The target is an M67 family peptidase from Chloroflexota: MRCLGCSDLDAMSVVFRLRKKHWQQMRADAAHKAPEEACGLVAGLEGTSTKVYAVENSLHSPVKFRMDAQQQVDAFLKIEKKGWELAAIYHSHPNGPETPSITDIAEAAYPDVIHLIWSGLNGEWQCRGFIIRQGAFVEIGLEVLDQE

The starting antibody Fv, numbered sequentially along each chain: VH: QVQLVQSGGEVKKPGASVKVSCKASGYTFTTYSMSWVRQAPGQGLEWMGWINTVNGKTNYEQKFQGRVTMTTDTSTGTAYMELRSLTSDDTAVYYCARAIIPYGDDGSWGLIDVWGQGTTVTVSS VL: DIQLTQSPDSLAVSLGERATINCKSSQSLLLSNGKNIPLAWYQQKPGQPPKLLIYWASKRASGVPDRFSGSGSGTDFTLTISSLQAEDVAVYYCQQSMDGPVTFGGGTKVDIK

Structure prediction before any mutation:
């Protein structure tokens, strides 16, 4: 584990690179599932996204998410088979907030995985990235790569 | 490549302790839990417990309560299992095995998917 | 605790024939989501650690040949080897992780007749 567990200064220097296709896939998933929270996993390699695995929110809730256990486990195994890593998980807040909610912080797992939050405030979808640990969060940088 | 590499075999006298290490590599250590499973000669698999690699919480099988301590070092990606007050009944191969636990689950379910090579512990007088 | 009982304890099958291994749970196995069955099957060859074959009762793990299949629900589960090969000589274990401590079945030794 390199820098994600480092000081606040090091965490602010972390940038996760999202290929445009993957960014668009997550946005489409969030928009399509609204008003329910969407969720899923993002595979990556060397700090760059390689694939998005949208999964069912088993709660079917506009304010909470729980990834379907089978789809989540299946995605873990597929990511590993490809030689990729779990780079991020995502979920949506159709009505905000733009940062992790009190529930997100309280229930967070995977302190070394990026948490991508999609918010749909004012009819526009935005994505921000965070590391969530021990009742707190730190925002990290996202770079959307413009490639075909 | 995911690997769990365990420390080498040990010979112990009754009453002693043994501490087995399990070095994980090729994955993000804190997204999985670690289980320890043992197998006495000619016998089946016996689950000893789990440790949550994030917060260090443990769940030990009742048979081992008070004699086993499981720990992790997240900076090196290493899990440890220490078994105290050994008797000849503790002669076995000890495996570490990682488990996938669904996000947001408190550990009520997990899939053991990758096993270490095993560490033979022999307890003899 | 959930107990798993495997049958038979040992099984001898001719090459190319079907081997059937049963696993019975003391309680119905179903996660609280009402759809996922937390039962797995492992293969252990002599001198080796166990290897995951089947998870969710019926899903084949990566690299596992098509001749292996899992089935069942509730309390009754089956591992089937449709055409036994020499390399399938091993002990097979079922395992549950639904509730309480993780438990394994007692194992079924499969040999060539």
């Amino acid at each position: 584990m390199r820098c994600l567990g480092c000081s606040d200064l090091d965490a602010m220097s972390v940038v996760f690179r999202l290929r445009k296709k993957h960014w668009q896939q997550m946005r489409a998933d969030a928009a399509h599932k609204a008003p329910e929270e969407a969720c899923g996993l993002v595979a990556g390699l060397e700090g760059t996204s390689t694939k998005v695995y949208a999964v069912e929110n088993s709660l079917h809730s506009p304010v909470k998410f729980r990834m379907d256990a089978q789809q989540q486990v299946d995605a873990f195994l597929k990511i590993e088979k490809k030689g990729w890593e779990l780079a991020a998980i995502y979920h949506s807040h159709p009505n905000g907030p733009e940062t992790p909610s009190i529930t997100d912080i309280a229930e967070a797992a995977y302190p070394d995985v990026i948490h991508l939050i999609w918010s749909g405030l004012n009819g526009e979808w935005q994505c921000r990235g965070f590391i969530i640990r021990q009742g707190a969060f730190v925002e990290i940088g996202l770079e959307v790569l413009d490639q075909e | 490549q995911v690997q769990l590499v365990q420390s080498g075999g040990e010979v112990k006298k009754p009453g002693a302790s043994v501490k087995v290490s399990c070095k994980a590599s090729g994955y993000t250590f804190t997204t999985y839990s670690m289980s320890w499973v043992r197998q006495a000669p000619g016998q089946g698999l016996e689950w000893m417990g789990w440790i949550n690699t994030v917060n260090g919480k443990t769940n030990y099988e009742q048979k081992f309560q008070g004699r086993v301590t499981m720990t992790t070092d997240t900076s090196t990606g290493t899990a440890y299992m220490e078994l105290r007050s050994l008797t000849s009944d503790d002669t076995a191969v000890y495996y570490c095995a990682r488990a996938i636990i669904p996000y947001g689950d408190d550990g009520s379910w997990g899939l053991i998917d990758v096993w270490g090579q095993g560490t033979t512990v022999t307890v003899s007088s | 605790d959930i107990q798993l009982t495997q049958s038979p304890d040992s099984l001898a099958v001719s090459l190319g024939e079907r081997a059937t291994i049963n696993c019975k749970s003391s309680q119905s196995l179903l996660l609280s989501n009402g759809k996922n069955i937390p039962l797995a099957w492992y293969q252990q060859k002599p001198g080796q650690p166990p290897k995951l074959l089947i998870y969710w009762a019926s899903k084949r793990a990566s690299g596992v040949p098509d001749r292996f299949s899992g089935s069942g629900s509730g309390t009754d589960f089956t591992l089937t080897i449709s055409s036994l090969q020499a390399e399938d000589v091993a002990v097979y274990y079922c395992q549950q992780s639904m509730d309480g401590p993780v438990t394994f079945g007692g194992g079924t030794k499969v040999d060539i007749k």

All structures and binding effects here are model predictions, and experiments might show something different.

## Variant 1: VH 32 and 98

Modeling suggested that VH Y32F/R98L cost the binder much of its affinity. Y32 had rested against target F76, and R98 had formed a salt bridge with target E80. The edits removed a hydroxyl and a positive charge, but the variant had no reliable pose to show which mattered. The starting design remained the template, the best design so far.

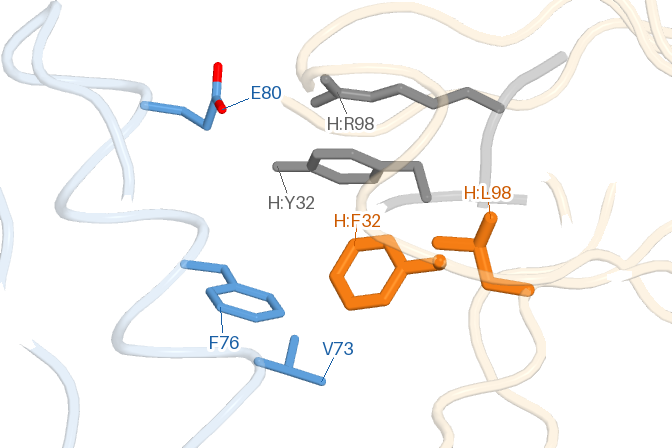
VH Y32F/R98L near target V73, F76 and E80, with old side chains gray, new ones orange and target residues blue. In every panel, a dashed line is a polar contact in that particular model; the text goes by what most predictions agree on, which may be fewer bonds.

## Variant 2: VH 32, VL 31 and 55

Relative to the template, VH Y32N with VL L31I/Y55F was predicted to bind about the same. N32 only grazed target F76, and I31 gave up a marginal touch on target A69. F55 kept tyrosine's contact with target L77 but lost V73 and, lacking a hydroxyl, the hydrogen bond to D74. Those contacts seemed dispensable, though the edits were not kept.

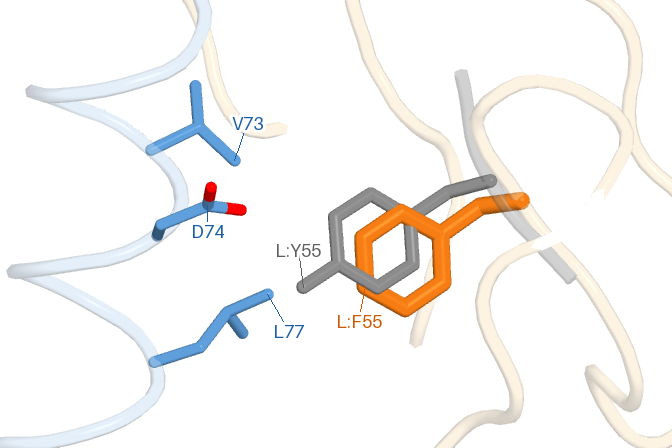
VL Y55F with target V73, D74 and L77.

## Variant 3: VH 113 and VL 59

The predicted effect of VH D113Y with VL K59S was favorable for binding. D113, in CDR-H3, had placed a negative charge close to target E80. Tyrosine instead hydrogen-bonded to E80 and packed against it and target L77. Trading repulsion for contact plausibly outweighed the loss of VL K59's salt bridge to target D74, although neither edit was tested alone. This became the template.

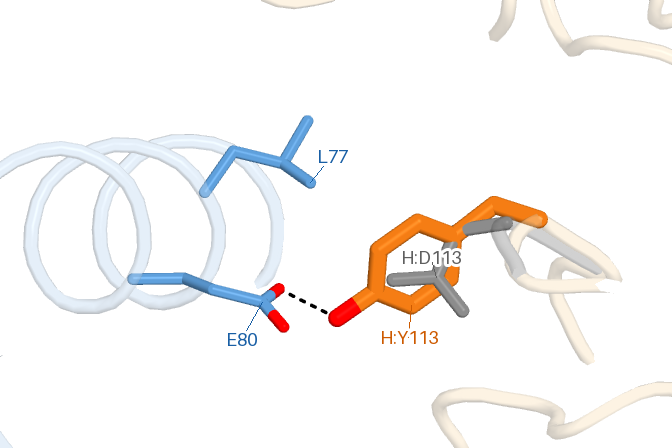
VH D113Y with target L77 and E80.

## Variant 4: VH 30 and 98, VL 62

What VH T30S/R98D with VL S62M did, in the model, was reduce binding. S30 lost threonine's contact with target P111 and its hydrogen bond to D112. D98 dropped the salt bridge to target E80 and added an acid where arginine had complemented one. VL K35 also lost its salt bridge to target E56. New packing of M62 against target K78 and K81 apparently could not compensate, and the template stood.

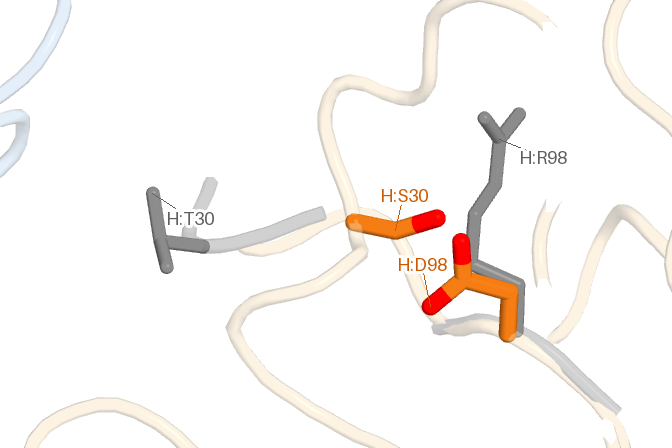
VH T30S/R98D, with the old binder laid onto the new pose and no target residue close enough to draw.

## Variant 5: VH 103, VL 33 and 61

Modeling suggested that the binder gained affinity upon VH Y103V with VL N33D/A61L. Y103, in CDR-H3, had occupied a largely hydrophobic pocket lined by target F65, M67, I89 and Y110. Valine kept those contacts, added packing on target Q72 and F76, and made a backbone-to-backbone hydrogen bond with A109. Nearby VH I101 gained a backbone bond to target Q72, so the smaller residue may have let the loop settle better.

VL L61 reached target L77, which alanine had not, while VL D33 sat near the like charge of target D68. The credit could not be divided, and all three edits entered the template.

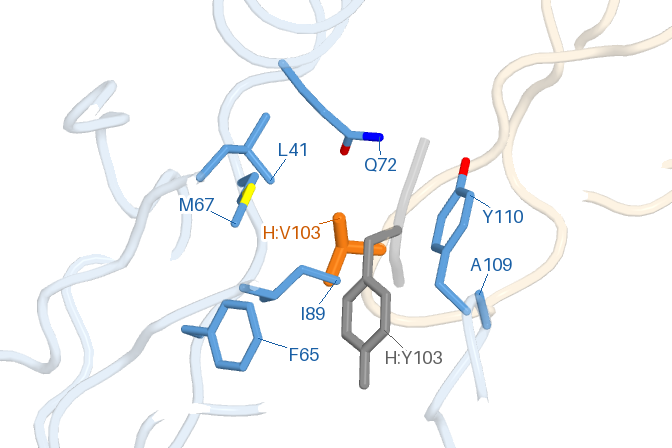
VH Y103V among target L41, F65, M67, Q72, I89, A109 and Y110.

## Variant 6: VH 103 and 106, VL 59

Compared with the template, VH V103Y/D106Y with VL S59K was expected to bind worse. Restoring K59 recovered its salt bridge to target D74, but Y106 lost aspartate's salt bridge to target R66 and only brushed E107. With tyrosine back in the pocket, VH I101 lost its backbone bond to target Q72. Either CDR-H3 edit could have been responsible, and the variant was dropped.

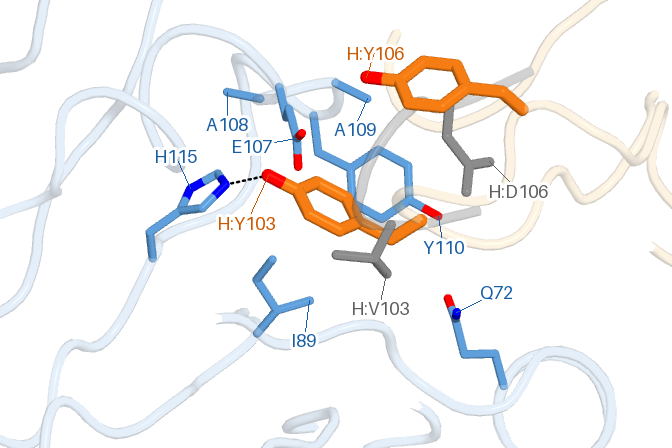
VH V103Y/D106Y with target Q72, I89, E107, A108, A109, Y110 and H115.

## Variant 7: VH 103 and 109

For VH V103Y/W109D, the computed effect was strongly unfavorable. W109 had covered target A69, Q72 and V73, a mostly nonpolar helical patch poorly suited to a short, charged side chain, and aspartate made no lasting contact. Y103 again coincided with loss of the bond from VH I101 to target Q72. Removing the tryptophan likely added to that cost, and neither edit was kept.

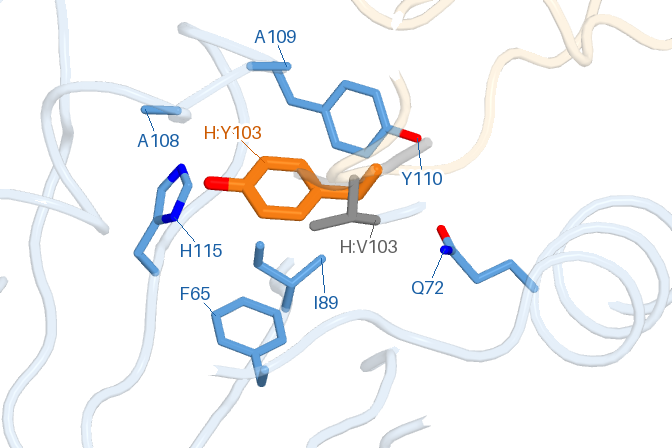
VH V103Y with target F65, Q72, I89, A108, A109, Y110 and H115.

## Variant 8: VH 106

On its own, VH D106Y sharply reduced predicted binding. The salt bridge to target R66 vanished, and tyrosine found no steady partner. VH I101 also lost contacts with target Q72 and A109, suggesting that the charge pair helped hold the loop in place. The contacts did not explain why the drop exceeded that of variant 6, which included this edit. D106 stayed.

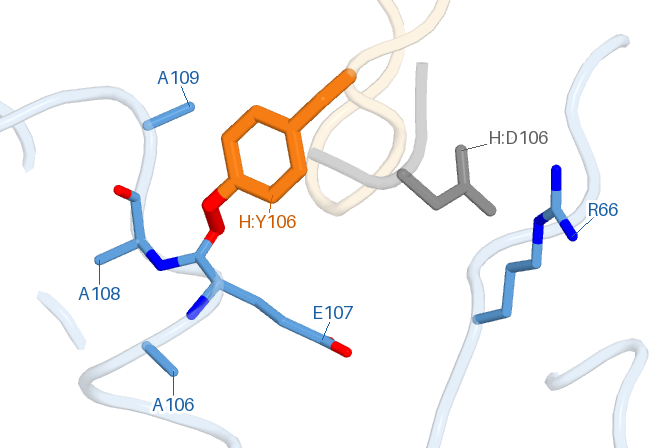
VH D106Y with target R66, A106, E107, A108 and A109.

## Variant 9: VH 28 and 111

Modeling indicated a large loss of affinity upon VH T28S/L111N. T28 had hydrogen-bonded to target E85, L111 had packed on target V73, and neither replacement held a contact. The pose shifted, and VH D105 and W109 lost interactions too. Polar asparagine was plausibly a poor substitute beside V73, though its effect was not isolated. The template was unchanged.

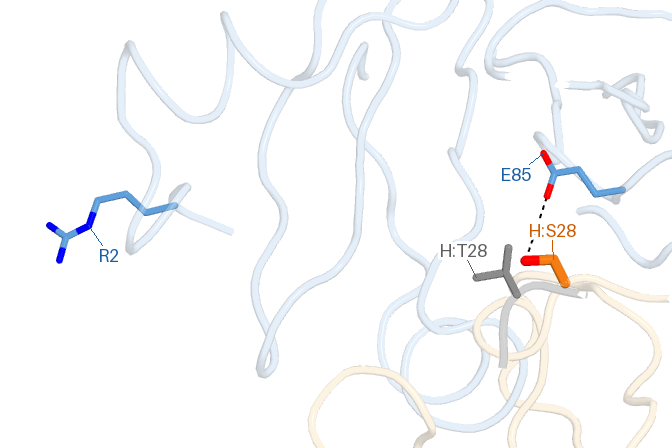
VH T28S with target R2 and E85.

## Variant 10: VH 104

Relative to the template, VH G104M was predicted to bind better. Glycine, having no side chain, had made only faint contact with target E107. Methionine reached target F65, D104, E107 and A108, its flexible, nonpolar chain apparently filling unused space beside the pocket. The gain came despite VH T28 losing its bond to target E85, and M104 joined the template.

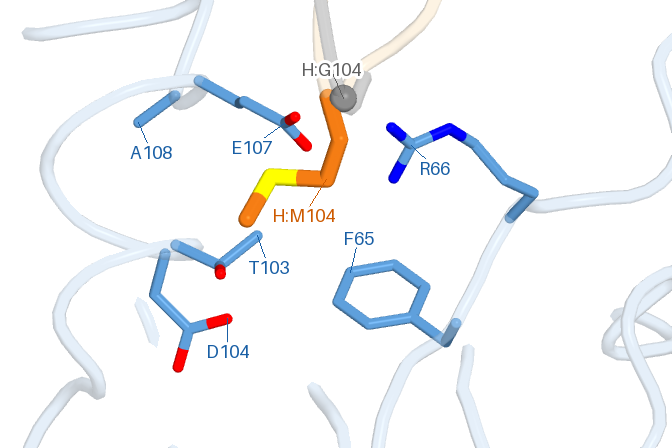
VH G104M with target F65, R66, T103, D104, E107 and A108.

## Variant 11: VH 54 and 102

The predicted effect of VH V54P/P102L was very unfavorable. P54, in CDR-H2, met target P111 just as valine had. L102 packed on target A69 and Q72, making more contact than proline, yet neighboring VH I101 lost its hold on target Q72 and A109. Proline restricts the backbone, so removing one or adding the other may have disturbed a loop. Both edits were discarded.

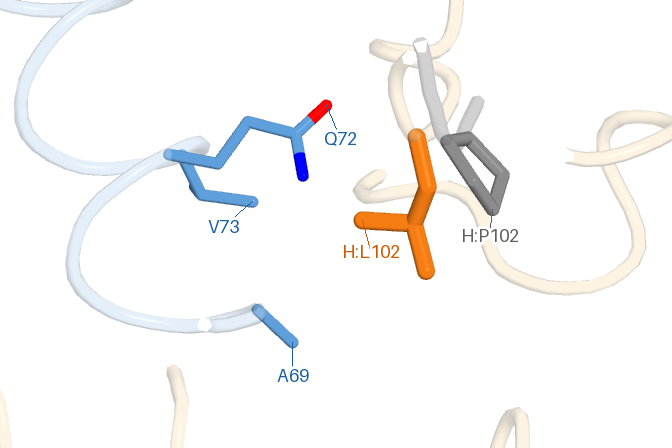
VH P102L with target A69, Q72 and V73.

## Variant 12: VH 32

VH Y32N, this time alone, essentially left modeled binding as it was. Asparagine traded tyrosine's packing on target F76 for contact with target A109 and a hydrogen bond to its backbone. VH R98 also lost its salt bridge to target E80. As in variant 2, the aromatic ring seemed optional, but the template kept it.

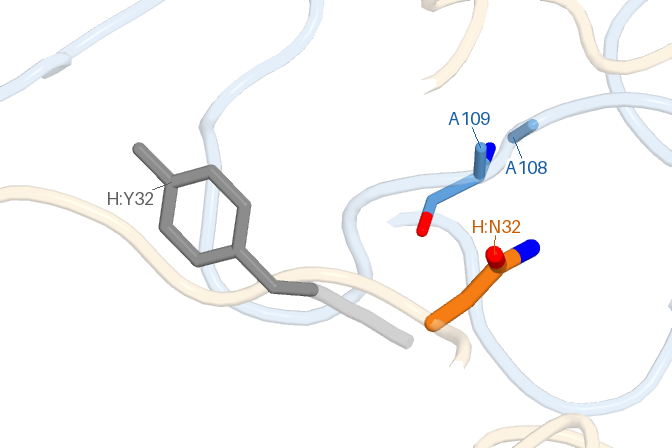
VH Y32N with target A108 and A109, the old binder laid onto the new pose.

## Variant 13: VH 30 and 98, VL 55

Modeling suggested that the binder roughly retained its affinity upon VH T30N/R98L with VL Y55I. N30 preserved the hydrogen bond to target D112. L98 lost the salt bridge to target E80, and I55 kept only a light touch on target V73. R98L was thus tolerable here, unlike in the combination tried in variant 1, perhaps because the rest of the interface had improved. The template stood.

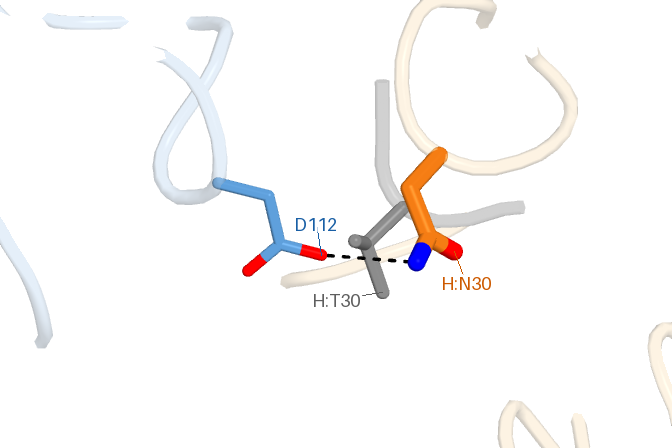
VH T30N with target D112.

## Variant 14: VH 103 and 104

Against the template, VH V103Y/M104Y was predicted to bind far worse. Y104 kept methionine's partners, added target R66 and hydrogen-bonded to target D104. However, Y103 lost valine's packing on target M67, Q72 and F76, and VH I101 stopped packing on target A109 and Y110. Two adjacent rings may have crowded the loop despite their new contacts, and the variant was set aside.

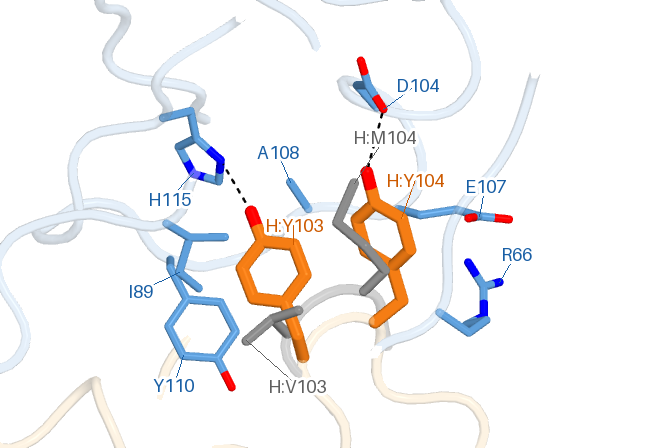
VH V103Y/M104Y with target R66, I89, D104, E107, A108, Y110 and H115.

## The final design

The best design was variant 10, carrying VH Y103V/G104M/D113Y and VL N33D/K59S/A61L. It had a confidently modeled interface and was predicted to bind far better than the start.

Its sequence: VH: QVQLVQSGGEVKKPGASVKVSCKASGYTFTTYSMSWVRQAPGQGLEWMGWINTVNGKTNYEQKFQGRVTMTTDTSTGTAYMELRSLTSDDTAVYYCARAIIPVMDDGSWGLIYVWGQGTTVTVSS VL: DIQLTQSPDSLAVSLGERATINCKSSQSLLLSDGKNIPLAWYQQKPGQPPKLLIYWASSRLSGVPDRFSGSGSGTDFTLTISSLQAEDVAVYYCQQSMDGPVTFGGGTKVDIK

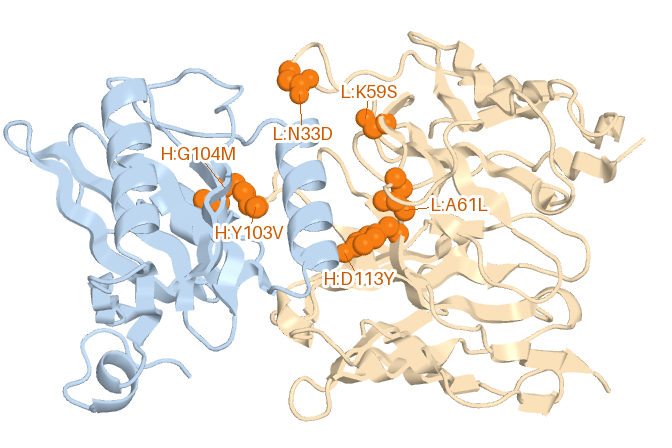
The final complex, with the target pale blue, the binder pale orange and side chains that differ from the start as orange spheres.

## What this target wants

The predictions favored an interface carried by CDR-H3. The clearest evidence, from single edits, supported methionine at VH 104 against target F65 and A108, and aspartate at VH 106 opposite target R66. Combined edits pointed to compact valine at VH 103 in the hydrophobic pocket, large nonpolar residues at VH 109 and 111 over target V73, and tyrosine at VH 113 beside target L77 and E80. VH 32 and VL 55 were more forgiving, and the salt bridge from VH 98 was dispensable in the later template.

The models argued against acids near target E80, polar replacements over target V73, and tyrosine at VH 106 or at both VH 103 and 104. Extra contacts did not pay when VH I101 lost its grip on the target, so the predictions favored filling spare space while keeping that loop seated.